The target is the photosystem II protein PsbQ from Cyanophyceae.

Target sequence: MLRVPGVVADLTTSLTVEEKVAFRRQSIRVMKEQFELATVAAKAQDYAIARDNFFVPGRRIWFMFGGTIKRQSPTLYEPLQSRLNRINTSLGQSRPQQNALMSDLQEVNRLMQQAVTTSDANL

Starting antibody Fv, numbered sequentially along each chain: VH: QVQLQQSGTELVMPGASVKMSCKASGYTFTDYFMHWVKQRPGQGLEWIGSIYPGQDFISHNEKFKGKATLTVDESSSTAYMQLSSLTSEDSAVYFCSRLPTSRSQRAYWGQGTSVTVSS VL: DIVLTQSPAILSVSPGERVSFSCRASQNIFKILHWYQQRTNESPRLIIKYASKSVSGIPSRFSGSGSGTDFTLSINSVESEDIADYYCQQWLYFALTFGGGTKLELK

Computed backbone of the complex, before any changes:
């Protein structure tokens, strides 16, 4: 059992339903923005900056809200999880395969636009 | 009773490393983040990083990435922080802390470990 | 990335006066904001949690308010034991930040 999701629930228990919805929506937008910054850095082959912008949303925010995305849109979750795993592996290497990394990042950015839309449409 | 007991005062040479400890008792060590906080004399509180024991999840203040290394020993319920390449800027009191969540009704702070880097 | 800005840096007041401490967040942190008191040579002590919730053992003269980006800690009648530094703290997205602090002094 993942302990980090339990910590997220504990952090938000004091919030109203409206505040929890706002927190989720804000978090998913932050995730999208950070993946876009990682993409810009990776395009410039600045892999140190790309790693810095990728791992925060891919580890911290995804741990908080990946399960919610799975419940609300399973068809969106599976390709996101798959691409995030590939990007995580690629950015862990000293010499990432540039074309594959960029393809994965661009697809994540496309899927994250849908994640924002899905999140905004749900309570 | 929740307690965080930190290791004692360190006098160290520039360029050296120091490793300090924070022993937790009175709660399930693996269920809560442990946070590390720096305070220079006469200055404010500065977050260094956090570790979730039992999982490979560490979050650092970018300023301290490469300076501070956070680890835990689950069997002794002890968190560790190692500071490397010490300079006079690292002379400070270092706290470990378990901070509030909805489940945690109180904050718990260690007594602090004083580190002095000799001039 | 969330910056907490406390103002003013120093508050000088007479005993019995009401005092207010300001903390402003660079983005919405809802009510996930905590206040700490730190007396000279002591560890910080939690005094208000979740912007406005009381903490057991803390005098009732301490109160907190605010939500979103603007937060206030108040002491409705300052006592000499309240001389300390005061910090706000947030922990959204597992990146913890403290405000720069406000020092409370008696005139």
């Amino acid at each position: 059992m993942l302990r980090v999701p339990g910590v997220v629930a504990d952090l938000t228990t004091s919030l109203t339903v409206e505040e929890k919805v706002a927190f989720r929506r804000q978090s998913i937008r932050v995730m999208k923005e950070q993946f876009e910054l990682a993409t810009v850095a990776a395009k410039a082959q600045d892999y140190a900056i790309a790693r810095d912008n990728f791992f925060v949303p891919g580890r911290r925010i995804w741990f908080m809200f990946g399960g919610t995305i799975k419940r609300q849109s399973p068809t969106l979750y599976e390709p996101l999880q798959s691409r995030l795993n590939r990007i995580n592996t690629s950015l862990g290497q000293s010499r990432p395969q540039q074309n594959a990394l960029m393809s994965d990042l661009q697809e994540v950015n496309r899927l994250m636009q849908q994640a924002v839309t899905t999140s905004d449409a749900n309570l | 009773q929740v307690q965080l007991q930190q290791s004692g005062t360190e006098l160290v040479m520039p360029g050296a490393s120091v490793k300090m400890s924070c022993k937790a008792s009175g709660y399930t060590f693996t269920d809560y983040f442990m946070h590390w906080v720096k305070q220079r004399p006469g200055q404010g509180l500065e977050w260094i990083g956090s570790i979730y024991p039992g999982q490979d999840f560490i979050s650092h203040n970018e300023k301290f990435k490469g300076k501070a290394t956070l680890t835990v020993d689950e069997s002794s319920s002890t968190a560790y922080m190692q500071l490397s390449s010490l300079t006079s800027e690292d002379s400070a009191v270092y706290f470990c802390s378990r901070l509030p969540t909805s489940r945690s009704q109180r904050a718990y702070w260690g007594q602090g470990t004083s580190v002095t880097v000799s001039s | 990335d969330i910056v907490l800005t406390q103002s003013p840096a120093i508050l000088s007041v007479s005993p019995g006066e009401r005092v207010s401490f300001s903390c402003r967040a660079s983005q919405n942190i809802f009510k996930i904001l905590h206040w700490y008191q730190q007396r000279t040579n002591e560890s910080p002590r939690l005094i208000i949690k979740y912007a406005s919730k009381s903490v057991s053992g803390i005098p009732s003269r301490f109160s907190g308010s605010g939500s979103g980006t603007d937060f206030t800690l108040s002491i409705n009648s300052v006592e000499s034991e309240d001389i300390a530094d005061y910090y706000c703290q947030q922990w959204l997205y597992f990146a913890l930040t403290f405000g720069g602090g406000t020092k409370l002094e008696l005139k």

All structures and binding outcomes here are computed, and none has been checked by experiment.

The first mutant is VL L92V, in CDR-L3, where the leucine rests against the target's Phe23. Its predicted binding is about as strong as that of the starting design, which remains the template. Valine reaches Phe23 too, so either aliphatic side chain seems adequate here.

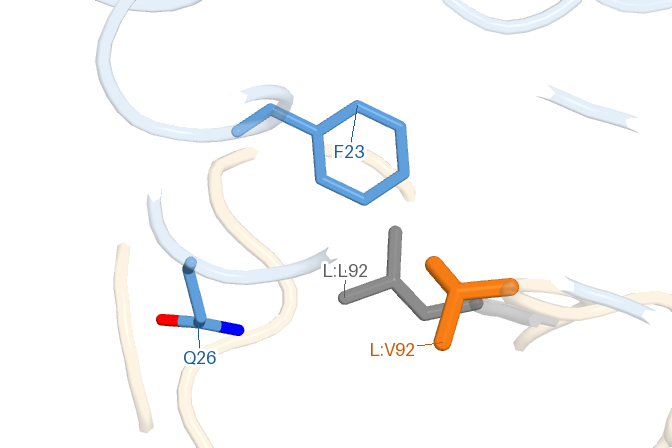
VL L92V beside target Phe23 and Gln26, with the old side chain gray, the new one orange and target residues blue. Here and below, any dashes link polar atoms that lie close in one sampled model; only those that persist from model to model count as bonds in the text.

VH F33D replaces a CDR-H1 ring that lies against target Val7. With this swap, recognition is predicted to improve, and the mutant becomes the template. The aspartate finds no steady partner, but the pose shifts: VH loses contacts with target Val7 and Asp10, while VL Ile32 gains Leu11 and Phe23, and VL Tyr50 gains Asp10. Removing the ring may let the light chain seat better.

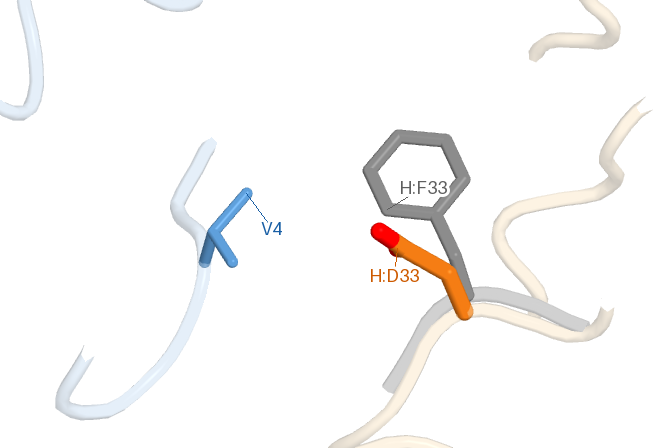
VH F33D near target Val4, with the old binder laid onto the new pose.

VL K31H changes a CDR-L1 lysine that forms a salt bridge with target Glu19, hydrogen bonds to the Ser14 backbone and touches Leu15. Against the template, it ranks far lower for predicted binding. No reliable pose emerges, probably because the shorter, mostly neutral histidine cannot supply lysine's reach and charge.

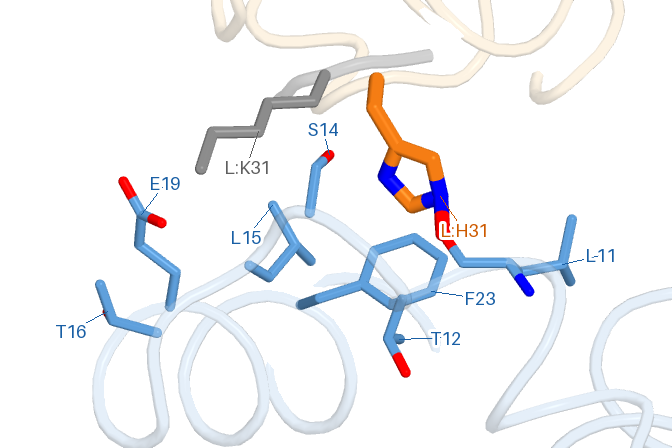
VL K31H with target Ser14, Leu15 and Glu19.

VL Y93D replaces a CDR-L3 tyrosine that sits against target Phe23, Ser27, Val30 and Ile61 and hydrogen bonds to Gln26 and Ser27. The modelled association is far weaker than the template's. The mutant cannot be placed with confidence. Tyrosine suits this mixed surface with both a ring and a hydroxyl, whereas aspartate would likely leave a gap and bury a charge.

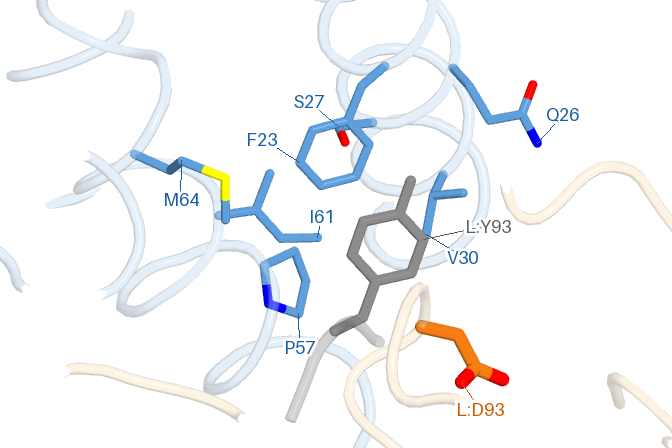
VL Y93D among target Phe23, Gln26, Ser27, Val30 and Ile61.

The next mutant pairs VH S102D and Q105A in CDR-H3. Ser102 only grazes target Pro5, Gly6, Val8 and Asp10, and Gln105 has no steady contact. Together, the swaps are expected to improve recognition greatly, and both enter the template. Asp102 lies against target Phe63, and Ala105 brushes Asp10. VL Lys49 now reaches Asp10 and the VL Tyr93 backbone bonds to Arg60, although the salt bridge from VH Lys65 to target Asp52 is lost. The gain may come from this broader rearrangement, and cannot be assigned to either swap.

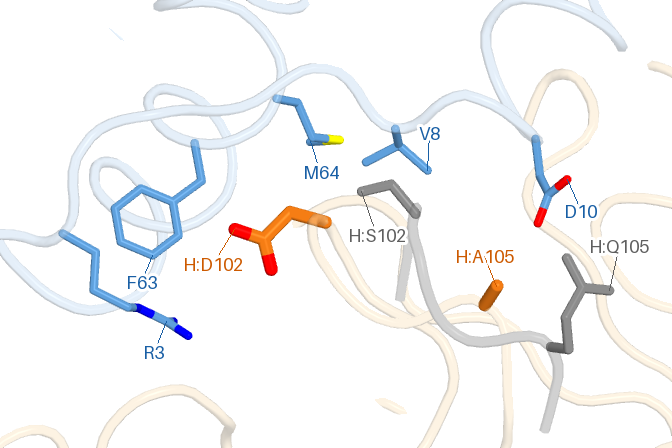
VH S102D and Q105A with target Val8, Asp10, Phe63 and Met64, the old binder laid onto the new pose.

VH T101A comes with VL F94L. The CDR-H3 threonine just brushes target Val8, while the CDR-L3 phenylalanine covers Val30, Gln34 and Pro57. The pair ranks below the template for predicted binding. Ala101 has no steady contact, Leu94 lies against target Arg60 instead, and the bond from the VL Tyr93 backbone to Arg60 disappears. Leucine may be too small to span the ring's patch, though the alanine could also contribute.

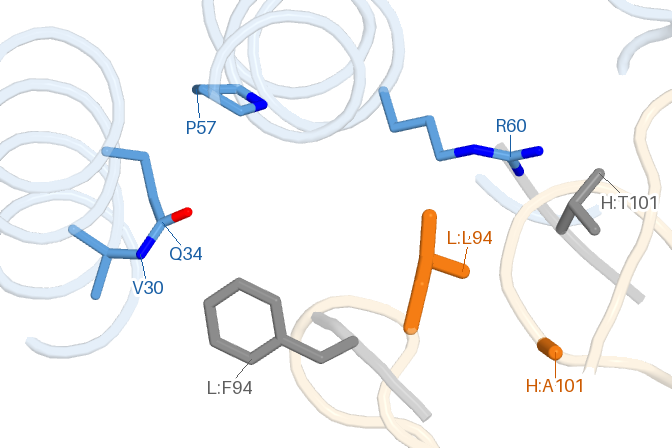
VL F94L and VH T101A, with target Val30, Gln34, Pro57 and Arg60.

VH D33W replaces the aspartate, which in the current template forms a salt bridge with target Arg3. Computed binding is far weaker in this mutant. Tryptophan makes no lasting contact, and the VL Tyr93 backbone again loses Arg60. As with the original phenylalanine, a bulky ring seems to suit this position poorly.

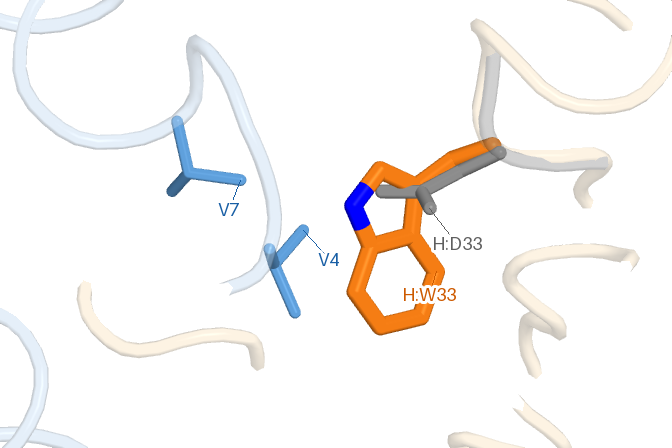
VH D33W near target Val4 and Val7, with the old binder laid onto the new pose.

VL F30Q and I32M both lie in CDR-L1, where Phe30 rests on target Ala22, Phe23 and Gln26, and Ile32 on Leu11 and Phe23. With both swaps, recognition is predicted to deteriorate sharply. The model settles on no convincing pose. Trading a ring and a branched side chain for flexible ones, one of them polar, probably loosens the packing around Phe23, but their shares cannot be separated.

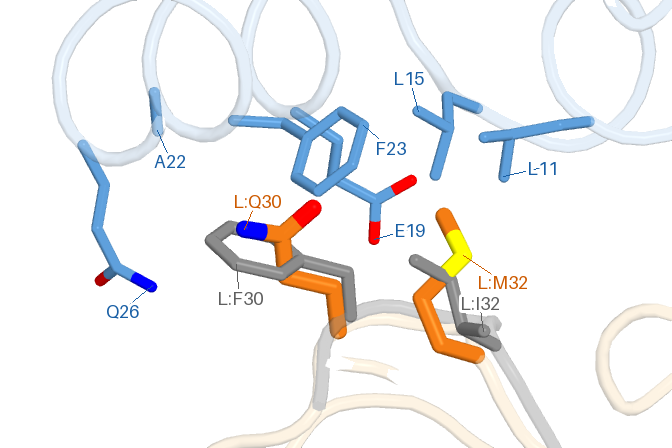
VL F30Q and I32M with target Leu11, Ala22, Phe23 and Gln26, the mutant laid onto the earlier pose.

VH D33E lengthens the acid that pairs with target Arg3 by a methylene. It falls below the template in predicted binding. Glutamate pairs with Arg60 instead, and CDR-H2 gains contacts with target Arg51, Phe55 and Arg60, while VL Lys49 loses Asp10. Charge alone is apparently not enough, and the longer side chain may favor a poorer seating.

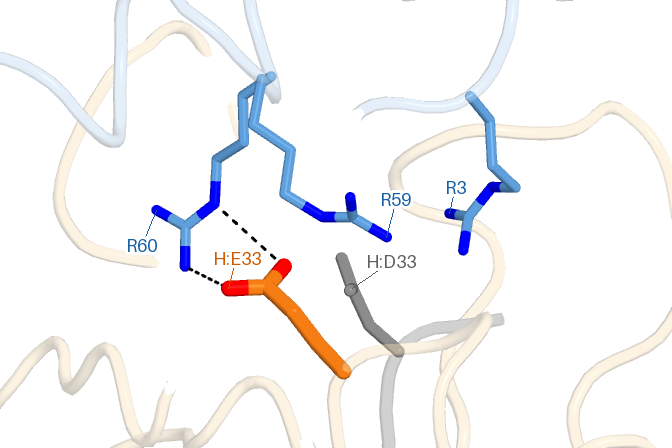
VH D33E with target Arg3, Arg59 and Arg60.

The next mutant combines VH Q55A, at a CDR-H2 glutamine touching target Leu2, with VL F94G, at the ring over Val30, Gln34 and Pro57. Its modelled binding is weaker than the template's. Ala55 only skims target Arg59, and Gly94 skims Val56 and Arg60. VH Lys65 regains Asp52, but the VL Tyr93 backbone loses Arg60. This fits a need for the ring at VL 94, although that swap again has a companion.

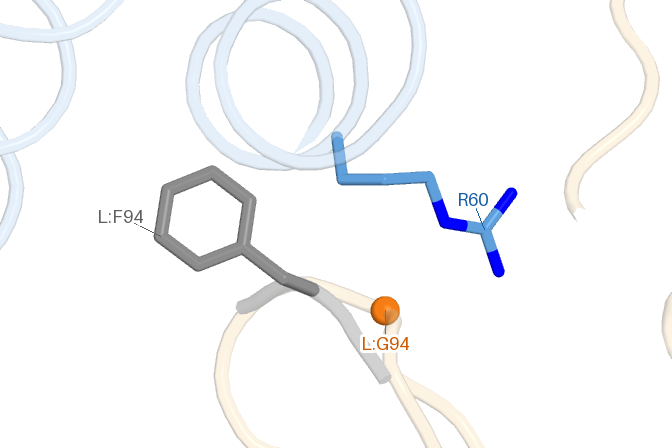
VL F94G near target Arg60, with the old binder laid onto the new pose.

VL K31G and I32L alter the lysine that holds target Ser14, Leu15 and Glu19, and the isoleucine on Leu11 and Phe23. Recognition is expected to deteriorate when both are made. Glycine keeps only a glancing contact with Leu15, leucine retains Phe23 but not Leu11, and VL Lys53 loses its hydrogen bond to target Thr13. The missing Glu19 salt bridge is a plausible cause, perhaps compounded by looser packing.

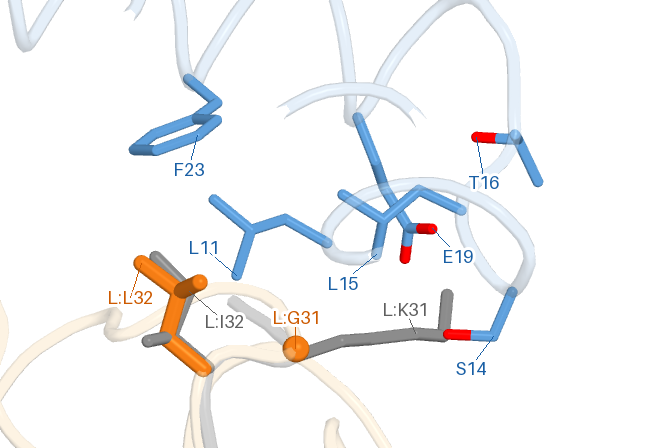
VL K31G and I32L with target Leu11, Ser14, Leu15, Glu19 and Phe23.

VH D33E returns alongside VL I32H, changing the partner of target Arg3 and the side chain on Leu11 and Phe23. This mutant ranks far below the template for predicted binding. Glu33 again takes Arg60, and His32 still touches Leu11 and Phe23, but VL Lys49 loses Asp10, VL Tyr50 loses Leu11 and VH Asp102 loses Phe63. Since D33E alone costs less, histidine probably adds to the penalty by putting a polar ring on a hydrophobic patch.

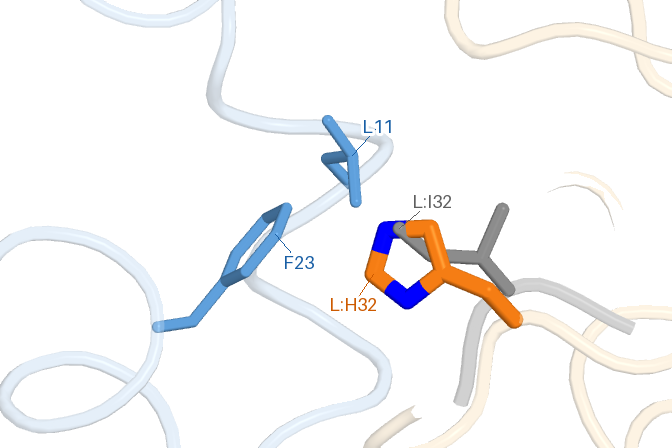
VL I32H against target Leu11 and Phe23.

VL K31F and K53N replace the lysine paired with target Glu19 and a CDR-L2 lysine that hydrogen bonds to Thr13 and touches Ser14. Predicted binding is far weaker than in the template. There is no dependable pose to inspect. Every mutant lacking Lys31 has fared worse, which points to its charge and reach, though the shorter asparagine at 53 may matter too.

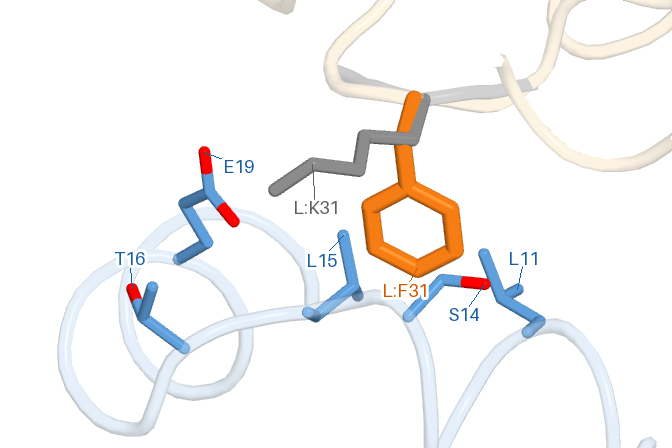
VL K31F with target Ser14, Leu15 and Glu19, the mutant laid onto the earlier pose.

VH D102S restores serine where the aspartate touches target Phe63, and comes with VL L92V at the leucine on Phe23. With these swaps, recognition is predicted to improve, and both are kept. Ser102 makes a backbone-to-backbone hydrogen bond with target Val8 and rests on Met64, while Val92 keeps Phe23 and adds a backbone bond to Arg60. A small neutral residue may suit the nonpolar surroundings of VH 102, but although L92V made little difference earlier, it could count in this template. The earlier gain apparently does not depend on keeping Asp102, which hints at a role for Q105A.

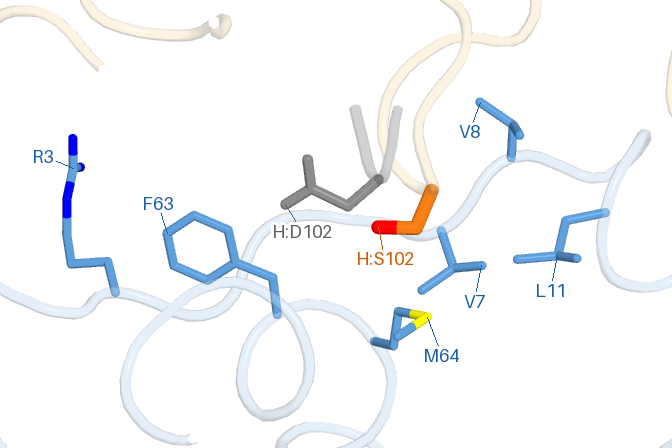
VH D102S with target Val8, Phe63 and Met64.

This last mutant is the best of the run, carrying VH F33D, VH Q105A and VL L92V. Its interface is modelled with confidence, and its predicted binding is far better than that of the starting design.

Final sequence: VH: QVQLQQSGTELVMPGASVKMSCKASGYTFTDYDMHWVKQRPGQGLEWIGSIYPGQDFISHNEKFKGKATLTVDESSSTAYMQLSSLTSEDSAVYFCSRLPTSRSARAYWGQGTSVTVSS VL: DIVLTQSPAILSVSPGERVSFSCRASQNIFKILHWYQQRTNESPRLIIKYASKSVSGIPSRFSGSGSGTDFTLSINSVESEDIADYYCQQWVYFALTFGGGTKLELK

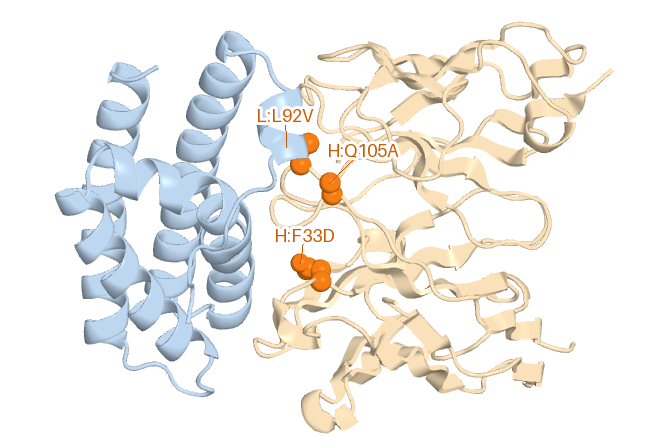
The final complex, with the target pale blue, the binder pale orange and side chains that differ from the start as orange spheres.

Against PsbQ, the predictions favor a light chain that covers the surface around target Phe23, using a ring at VL 30, isoleucine at VL 32, valine or leucine at VL 92 and tyrosine at VL 93, with phenylalanine at VL 94 over Val30 and Gln34. The CDR-L3 backbone holds target Arg60. Lysines serve the polar edge, with VL Lys31 on Glu19, Lys49 on Asp10 and Lys53 on Thr13. The case is clearest for Lys31 and Tyr93, since single swaps there abolish a credible pose.

On the heavy chain, the predictions favor small side chains: aspartate at VH 33, which ends up paired with target Arg59, and, less certainly, serine at VH 102 and alanine at VH 105. They disfavor a ring or a longer acid at VH 33, the loss of VL Lys31, and charged or polar replacements for the hydrophobic side chains around target Phe23.